# Reading an antibody interface with a DUF3237 protein

A phenylalanine on a strand of this bacterial DUF3237 domain-containing protein offers its ring to an approaching antibody. Nearby, short helices and a loop present a mix of nonpolar and charged side chains. What should the antibody put against them? Every structure and binding outcome here comes from computational prediction, not from measurement.

Target sequence: MLFGAAGGTFEGPKLRGEVIADGGDWALFRPDGTMSLDVRLVLKTHDGALVHMTYGGRWVTPPELRADIADPVRRYQVDPRSYYFRTNPLFETGASQYAWLNDIVCVGIGYLVGGGIAYKIAQVV

Starting antibody Fv: VH: QVQLVQSGAEVKKPGASVKVSCKAFGYTFLMFNIHWVRQAPGQGLEWVGWIHPFWGVINYAQKFQGRVTMTRDTSISTAYMELSRLRSDDTAVYYCARTLEDTYAAGIWGQGTMVTVSS VL: DIQMTQSPSSVSASVGDRVTIACRASESVKNLLNWYQQRPGKAPQLLIYAASNLQSGVPSRFSGSGSGTDFTLTINSLQPEDFATYYCQQIYSKPHTFGGGTKLEIK

Predicted complex (target, then binder):
Amino acid sequence: MLFGAAGGTFEGPKLRGEVIADGGDWALFRPDGTMSLDVRLVLKTHDGALVHMTYGGRWVTPPELRADIADPVRRYQVDPRSYYFRTNPLFETGASQYAWLNDIVCVGIGYLVGGGIAYKIAQVV
Amino acid sequence: QVQLVQSGAEVKKPGASVKVSCKAFGYTFLMFNIHWVRQAPGQGLEWVGWIHPFWGVINYAQKFQGRVTMTRDTSISTAYMELSRLRSDDTAVYYCARTLEDTYAAGIWGQGTMVTVSS
Amino acid sequence: DIQMTQSPSSVSASVGDRVTIACRASESVKNLLNWYQQRPGKAPQLLIYAASNLQSGVPSRFSGSGSGTDFTLTINSLQPEDFATYYCQQIYSKPHTFGGGTKLEIK
């Protein structure tokens, strides 16, 4: 795992910090009920570096779970393994200590957690 | 600007039906649930139900189950509430409201639609 | 259904007073409790969500507290525009019931 993110912060063995800019959230609501994502963020590391993050993704909710996911309380009680929420993060930074981010491709698993959305991000090896 | 604009006042006889519209402006209609809340003259607020515009999933208060139908037309960003077999005690202002993103609190309200049921 | 009981049903107060309004749930709603203000002839407006969080644009003289079954809305230093009816609403379970309202009037 490269890092996890929730509640506007991120933490992992090689980097940690906060989400400081939302460059735009684009969602395509497909007729088949799938949400397609196009998200742009700016991350600020604990040591002050700026990292641009972009990701696409798919959030596929089986029809039998849609009533629960639409419910403000029950959505956080759904087992995340029962829906498919996957992203493909890429990073860009000019900070030399994080330049290795520019050379990797990642996958992310999204899930609902109390009051919001969390992600676990891993490098493809 | 984000707003909800409702259809105009209605006068109906007992036993009829009414369909109130709620058109959304200034945001992605599919992203947020639409709630319906009514208020009889001089009375408090009463939750009627909600619709999830993307999937069309609905939840009604049990009191209205069997008489209320909530729908939407995603092509014109409009939600609807239809109430059938009207009674005089259905006389109320009917509001639509949109939730805030993660709080489910009704942060944006329509102007209200007066429905009067009288013989 | 979860019953929401507001008290008092009305209160008379002067500009500058501190007012508290209580809302009690018949069973725990955790912190899933909202407060609304409604001026005569207007749609309700959100004041407080999740028991204690001020909605954007709401003056800091408004505050909310409580969890579980007992909740309080507090208005410090009443202003003329605060004379309105206040409603709590639980969103823990369907139906998302409102309290009966508290009318705040000039003394």
């Amino acid at each position: 795992m490269l890092f996890g993110a929730a509640g506007g912060t991120f933490e992992g063995p090689k980097l940690r910090g906060e989400v400081i800019a939302d460059g735009g959230d684009w969602a395509l609501f497909r007729p088949d009920g799938t949400m397609s994502l196009d998200v742009r963020l700016v991350l600020k590391t604990h040591d002050g570096a700026l990292v641009h993050m972009t990701y696409g993704g798919r959030w596929v909710t089986p029809p039998e779970l849609r009533a629960d996911i639409a419910d403000p309380v029950r959505r956080y009680q759904v087992d995340p393994r029962s829906y498919y929420f996957r992203t493909n993060p890429l990073f860009e930074t000019g900070a030399s200590q994080y330049a290795w981010l520019n050379d990797i491709v990642c996958v992310g698993i999204g899930y609902l957690v109390g009051g919001g959305i969390a992600y676990k991000i891993a490098q493809v090896v | 600007q984000v707003q909800l604009v409702q259809s105009g006042a209605e006068v109906k006889k007992p036993g009829a039906s009414v369909k109130v519209s709620c058109k959304a402006f200034g945001y992605t209609f599919l992203m947020f649930n639409i709630h319906w809340v009514r208020q009889a003259p001089g009375q408090g607020l009463e939750w009627v139900g909600w619709i999830h515009p993307f999937w069309g999933v609905i939840n009604y208060a049990q009191k209205f189950q069997g008489r209320v139908t909530m729908t939407r037309d995603t092509s014109i960003s409009t939600a609807y509430m239809e109430l059938s077999r009207l009674r005089s005690d259905d006389t109320a202002v009917y509001y639509c409201a949109r939730t805030l993103e993660d709080t489910y609190a009704a942060g944006i309200w329509g102007q209200g639609t007066m429905v009067t049921v009288s013989s | 259904d979860i019953q929401m009981t507001q008290s008092p049903s009305s209160v008379s107060a002067s500009v500058g007073d501190r007012v508290t309004i209580a809302c009690r749930a018949s069973e725990s709603v955790k912190n899933l409790l909202n407060w609304y203000q409604q001026r005569p002839g207007k749609a309700p407006q959100l004041l407080i969500y999740a028991a204690s969080n001020l909605q954007s644009g709401v003056p800091s003289r408004f505050s909310g507290s409580g969890s579980g079954t007992d909740f309080t809305l507090t208005i410090n230093s009443l202003q003329p525009e605060d004379f309105a009816t206040y409603y709590c609403q639980q969103i823990y379970s369907k139906p998302h019931t409102f309290g009966g309202g508290t009318k705040l009037e000039i003394k």

Numbering runs sequentially along each chain. At the start, heavy-chain T28, L30 and M31 gather around target F29. In CDR-H2, heavy-chain W50, H52, F54, W55 and V57 reach from the target's strands across to its A70 and D71. Heavy-chain Y104 meets target P72, R75 and Y76, while light-chain L32 touches target V73 and light-chain K94 pairs with target D71. This design is our first lead.

## Heavy-chain N33P and F54Y

Heavy-chain N to P at position 33 and F to Y at position 54: good idea or bad? Bad; predicted binding drops sharply.

In the current lead, N33 in CDR-H1 hydrogen-bonds to the backbone of target A70, and F54 lies against target F29, G33 and T34. Proline cannot donate that bond, and tyrosine may push a hydroxyl into a snug space. The design has no reliable bound arrangement, so we cannot say which matters. Neither change stays.

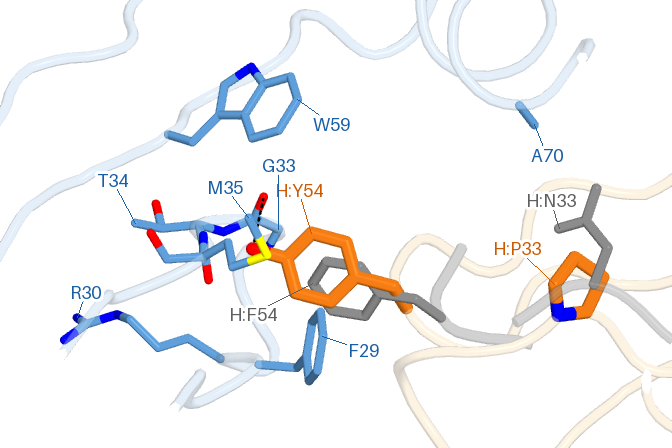
Heavy-chain N33P and F54Y near target F29, G33, T34 and A70, with old side chains gray, new ones orange and target residues blue. Here and below, any dashes link polar atoms that lie close in one sampled model; some don't hold up in repeat predictions, and the text doesn't count them.

## Heavy-chain H52F and light-chain L32Y

How does heavy-chain H to F at position 52, with light-chain L to Y at position 32, stack up against the current lead? Ahead of it in predicted binding.

Heavy-chain H52 touches target A70; phenylalanine keeps that contact and reaches target M35, as heavy-chain F54 and W55 now also do. In CDR-L1, tyrosine takes over from leucine against target V73, joined by light-chain Y92. Fuller nonpolar packing plausibly helps, though neither change can claim the credit alone. Both carry forward.

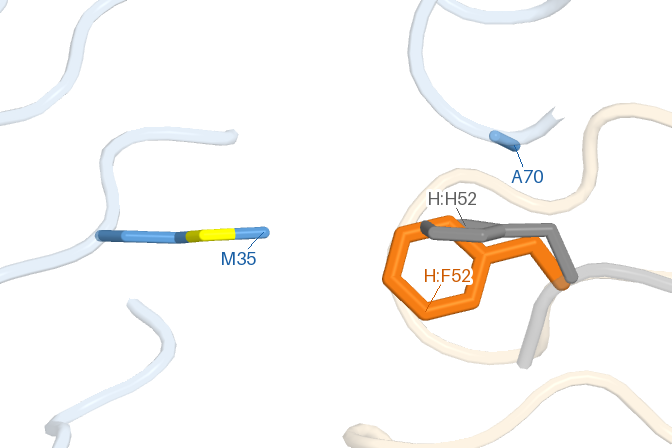
Heavy-chain H52F beside target M35 and A70.

## Heavy-chain F54L

A quick check on heavy-chain F to L at position 54: gain, loss or wash? A large predicted loss.

The ring spans target F29, G33, T34 and M35, and with leucine the antibody finds no convincing placement. Leucine is also hydrophobic, so this patch probably needs the breadth and flatness of phenylalanine. F54 stays.

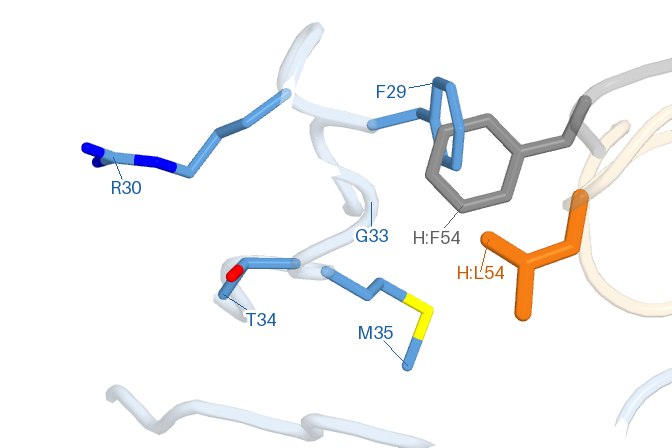
Heavy-chain F54L among target F29, G33, T34 and M35.

## Heavy-chain Y104H and light-chain Y92L

What should we expect from heavy-chain Y to H at position 104 with light-chain Y to L at position 92? Binding is predicted to improve on the current lead.

In CDR-H3, Y104 rests on target P72 and R75 and hydrogen-bonds to the latter. The smaller histidine stays on P72 but bonds to target D71. Heavy-chain D102 now forms a salt bridge with target R75 and a hydrogen bond with Y76, and heavy-chain W55 gains target A70. In CDR-L3, leucine only grazes target V73, where tyrosine sat closely. The new polar network may outweigh that lost packing. Both changes join the lead.

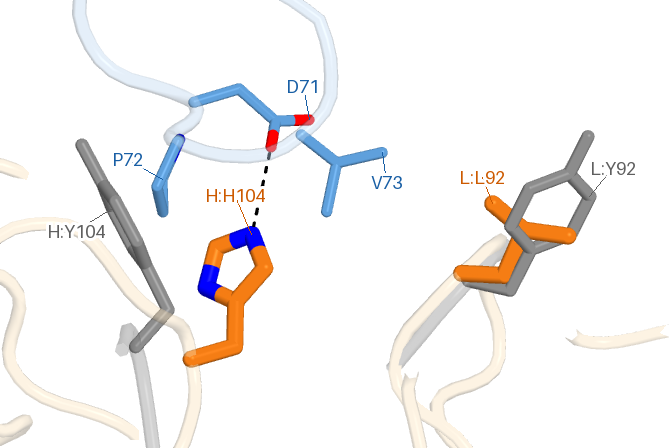
Heavy-chain Y104H and light-chain Y92L near target D71, P72 and V73, with the old binder laid onto the new pose.

## Heavy-chain W55Q and light-chain L92R

Would you tell me whether heavy-chain W to Q at position 55, with light-chain L to R at position 92, binds more tightly or more loosely? Far more loosely, the prediction says.

W55 hydrogen-bonds to the backbone of target G33 and nestles among target M35, T61, R66, I69 and A70. Glutamine offers much less surface, while arginine brings a charge near nonpolar target V73. With no dependable complex, this design cannot separate the two effects. The lead stands.

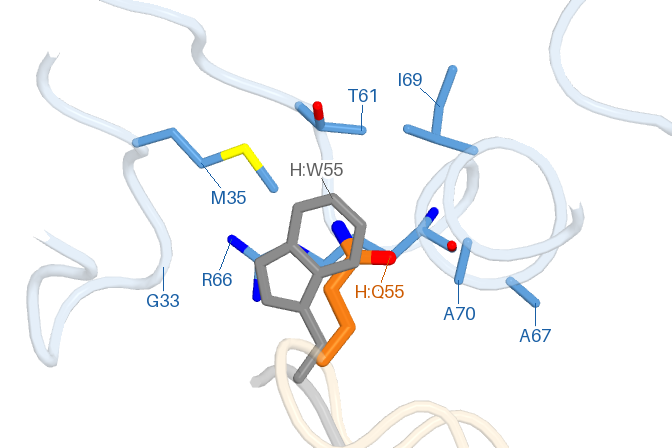
Heavy-chain W55Q laid onto the earlier design's pose, near target G33, M35, T61, R66 and I69.

## Heavy-chain F54M and V57P

If we make heavy-chain F to M at position 54 and V to P at position 57, is the binder stronger or weaker? Much weaker, as modelled.

Methionine removes the ring from the patch around target F29. Proline replaces a valine that leans on target R66 and A67, and it may distort CDR-H2. No trustworthy binding geometry emerges, and both changes are dropped.

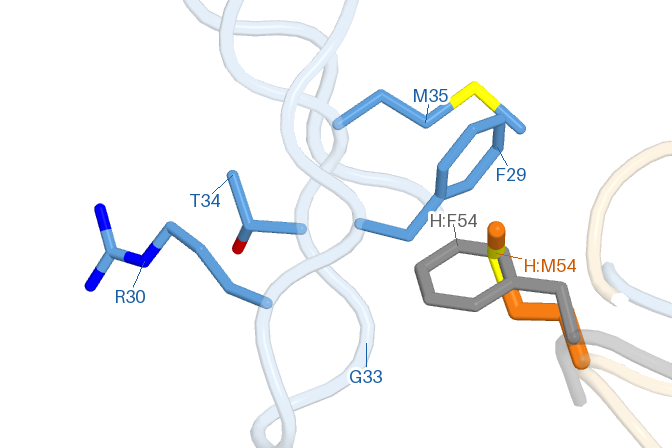
Heavy-chain F54M laid onto the earlier design's pose, near target F29, G33, T34 and M35.

## Heavy-chain N33R and D102E

Is heavy-chain N to R at position 33, with D to E at position 102, a good idea? No; computed binding falls.

Arginine keeps the bond to the backbone of target A70 and adds contact with P72. Glutamate, despite keeping aspartate's charge, loses target R75 and Y76, and heavy-chain H104 loses its bond to target D71. Side-chain length may matter at position 102, although arginine's bulk could also disturb the network. We keep the current lead.

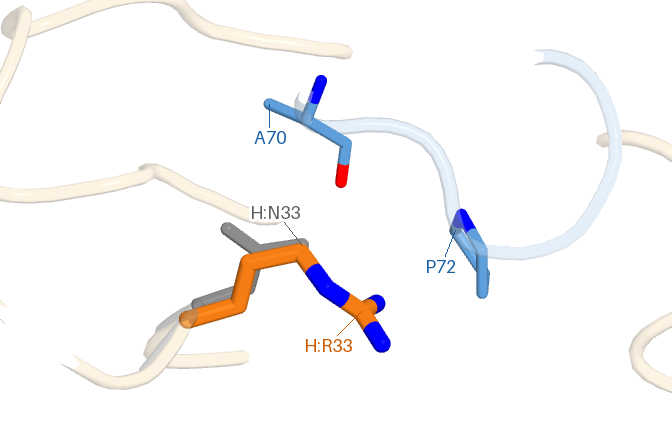
Heavy-chain N33R beside target A70 and P72.

## Heavy-chain M31A

Where does heavy-chain M to A at position 31 stand against the current lead? Ahead, in predicted binding.

Both side chains touch target F29 from CDR-H1, so the contacts do not explain the gain. Perhaps alanine supplies enough surface without having to immobilize a long, flexible chain. A31 carries forward.

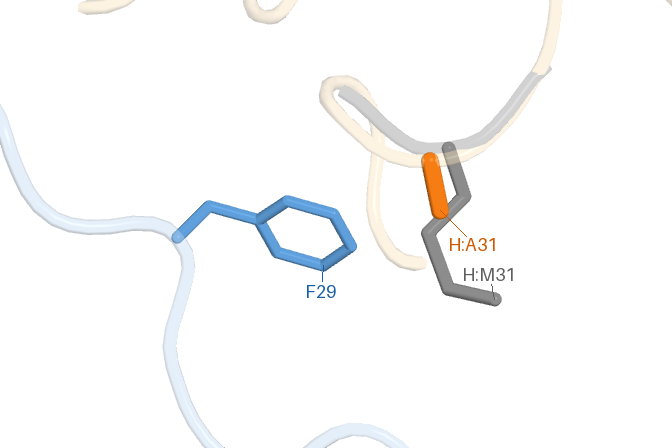
Heavy-chain M31A beside target F29.

## Heavy-chain N33S and light-chain I91V

Gain, loss or wash for heavy-chain N to S at position 33 with light-chain I to V at position 91? A predicted wash.

Serine gives up the bond to target A70, and either light-chain residue merely brushes target V73. Heavy-chain F52 and W55 slip off target M35 while heavy-chain V57 gains A70. The asparagine's hydrogen bond therefore looks dispensable in this setting. The lead is unchanged.

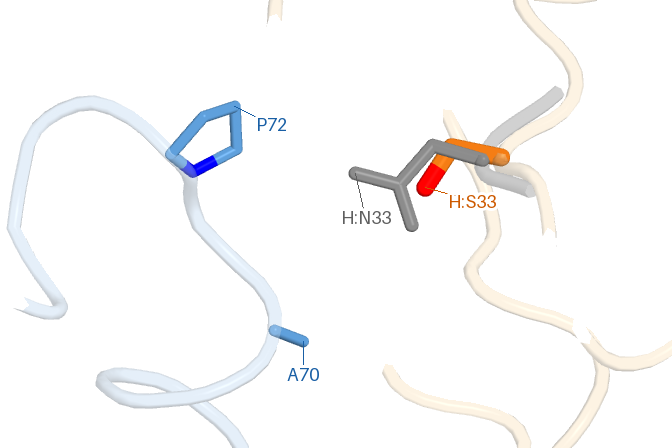
Heavy-chain N33S near target A70 and P72.

## Heavy-chain D102S and T103I

What is your forecast for heavy-chain D to S at position 102 and T to I at position 103? Binding is expected to be impaired.

Neutral serine loses the salt bridge to target R75 and the bond to Y76. Threonine only skims target P72, and isoleucine finds no lasting partner. Heavy-chain H104 also loses its bond to target D71, and heavy-chain W55 its contact with A70. The missing charge seems the likelier cause, but it is not isolated. Neither change stays.

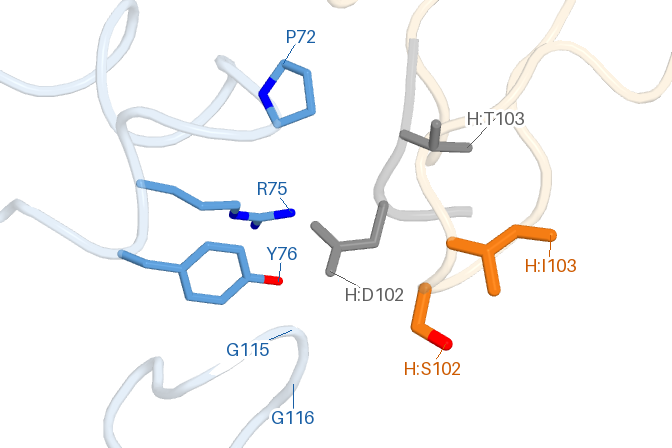
Heavy-chain D102S and T103I near target P72, R75 and Y76.

## Heavy-chain N33M and F52M

Could you say whether heavy-chain N to M at position 33, with F to M at position 52, tightens or loosens binding? It loosens it, in the prediction.

At position 33, methionine trades the backbone bond for glancing contact with target A70, D71 and P72. At position 52, it keeps target A70 but misses M35. Heavy-chain F54 and W55 also leave M35, and heavy-chain W50 leaves A70, suggesting that the F52 ring may help organize its neighbours. The lead holds.

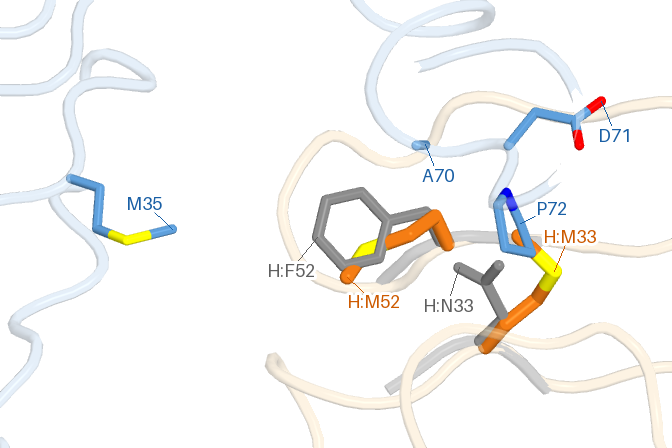
Heavy-chain N33M and F52M near target M35, A70, D71 and P72.

## Heavy-chain A31M and light-chain Y32L

With heavy-chain A to M at position 31 and light-chain Y to L at position 32, would you call the binder stronger or weaker? Weaker, as computed.

Both changes restore starting residues, which still touch target F29 and V73, respectively. However, heavy-chain F52, F54 and W55 all lose target M35. The result agrees with alanine's earlier advantage and leaves the light chain's share uncertain. Neither reversal is kept.

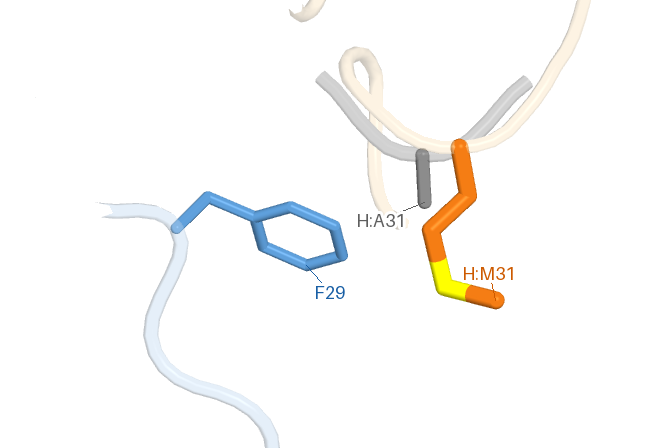
Heavy-chain A31M beside target F29.

## Heavy-chain T103E and light-chain Y32I

Good idea or bad: heavy-chain T to E at position 103 with light-chain Y to I at position 32? Bad; predicted affinity declines.

Glutamate makes no persistent target contact, while isoleucine still meets target V73. Elsewhere, heavy-chain D102 loses its bonds to target R75 and Y76, and heavy-chain W55 loses A70. Either the added charge or the missing ring might shift CDR-H3. The current lead remains.

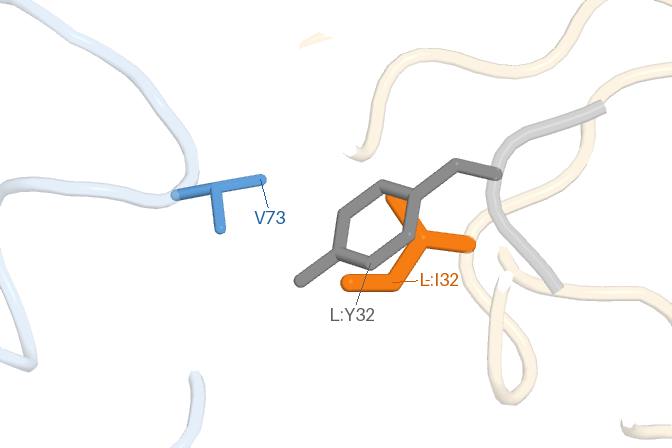
Light-chain Y32I beside target V73.

## Heavy-chain W55Q

How does heavy-chain W to Q at position 55, on its own, compare with the current lead? Far behind in predicted binding.

Again no credible complex forms, this time without the light-chain arginine. Glutamine could in principle donate a hydrogen bond to target G33, so what it probably lacks is the rigid, broad ring bridging target M35 and the helix around I69. W55 stays.

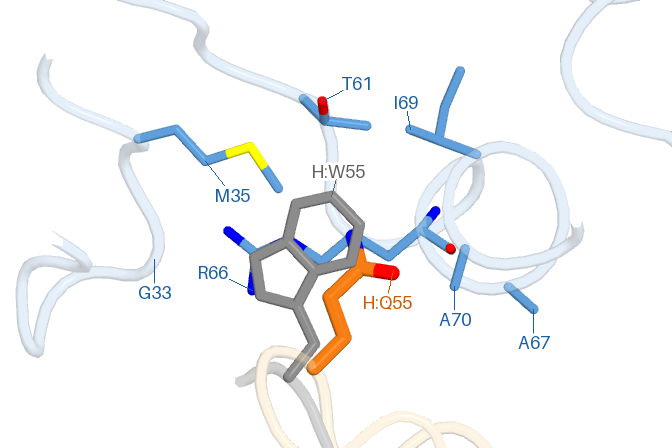
Heavy-chain W55Q overlaid on the earlier design's pose, among target G33, M35, R66, I69 and A70.

## Light-chain L92V

Is light-chain L to V at position 92 a gain, a loss or a wash? A wash, as modelled.

Both residues make only faint contact with target V73, so shortening the side chain probably sacrifices little. Leucine is retained.

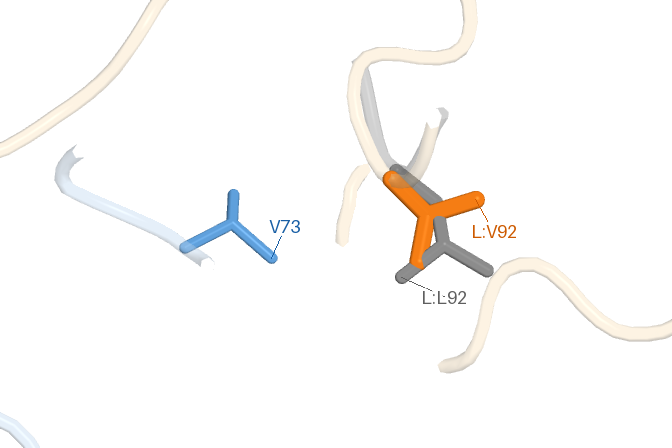
Light-chain L92V near target V73.

## What this target wants

The best design carries heavy-chain M31A, H52F and Y104H with light-chain L32Y and Y92L. It is predicted to bind far better than the start, with a confidently modelled interface.

Final sequence: VH: QVQLVQSGAEVKKPGASVKVSCKAFGYTFLAFNIHWVRQAPGQGLEWVGWIFPFWGVINYAQKFQGRVTMTRDTSISTAYMELSRLRSDDTAVYYCARTLEDTHAAGIWGQGTMVTVSS VL: DIQMTQSPSSVSASVGDRVTIACRASESVKNYLNWYQQRPGKAPQLLIYAASNLQSGVPSRFSGSGSGTDFTLTINSLQPEDFATYYCQQILSKPHTFGGGTKLEIK

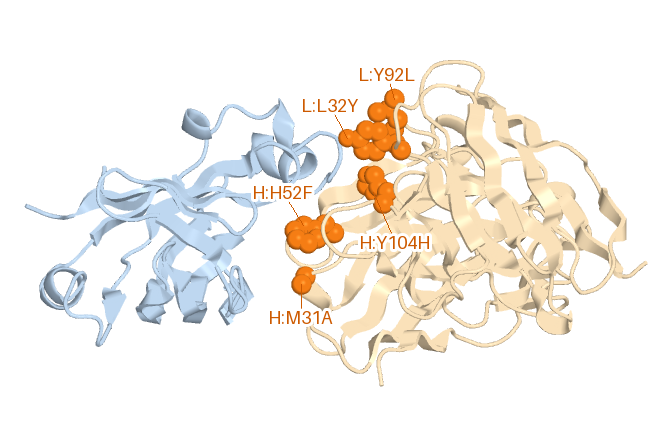
The final complex, with the target pale blue, the binder pale orange and side chains that differ from the start as orange spheres.

The predictions favor an aromatic CDR-H2 above all. Heavy-chain F54 covers the patch around target F29, and heavy-chain W55 bridges strand and helix while bonding to the backbone of target G33. Heavy-chain F52 adds packing on target M35 and A70, though its support comes only from paired changes. Beside target F29, heavy-chain position 31 does better with alanine than methionine.

At the polar end, they favor a short acid at heavy-chain position 102 for target R75 and Y76, with heavy-chain H104 facing target D71. Light-chain Y32 covers target V73. These preferences also rest on paired changes. Light-chain positions 91 and 92 appear to tolerate valine, and heavy-chain position 33 serine.

The predictions argue most clearly against trading the rings at heavy-chain positions 54 and 55 for nonaromatic side chains. More tentatively, they disfavor prolines at heavy-chain positions 33 and 57, long side chains at position 33, and changes that pull heavy-chain D102 away from target R75.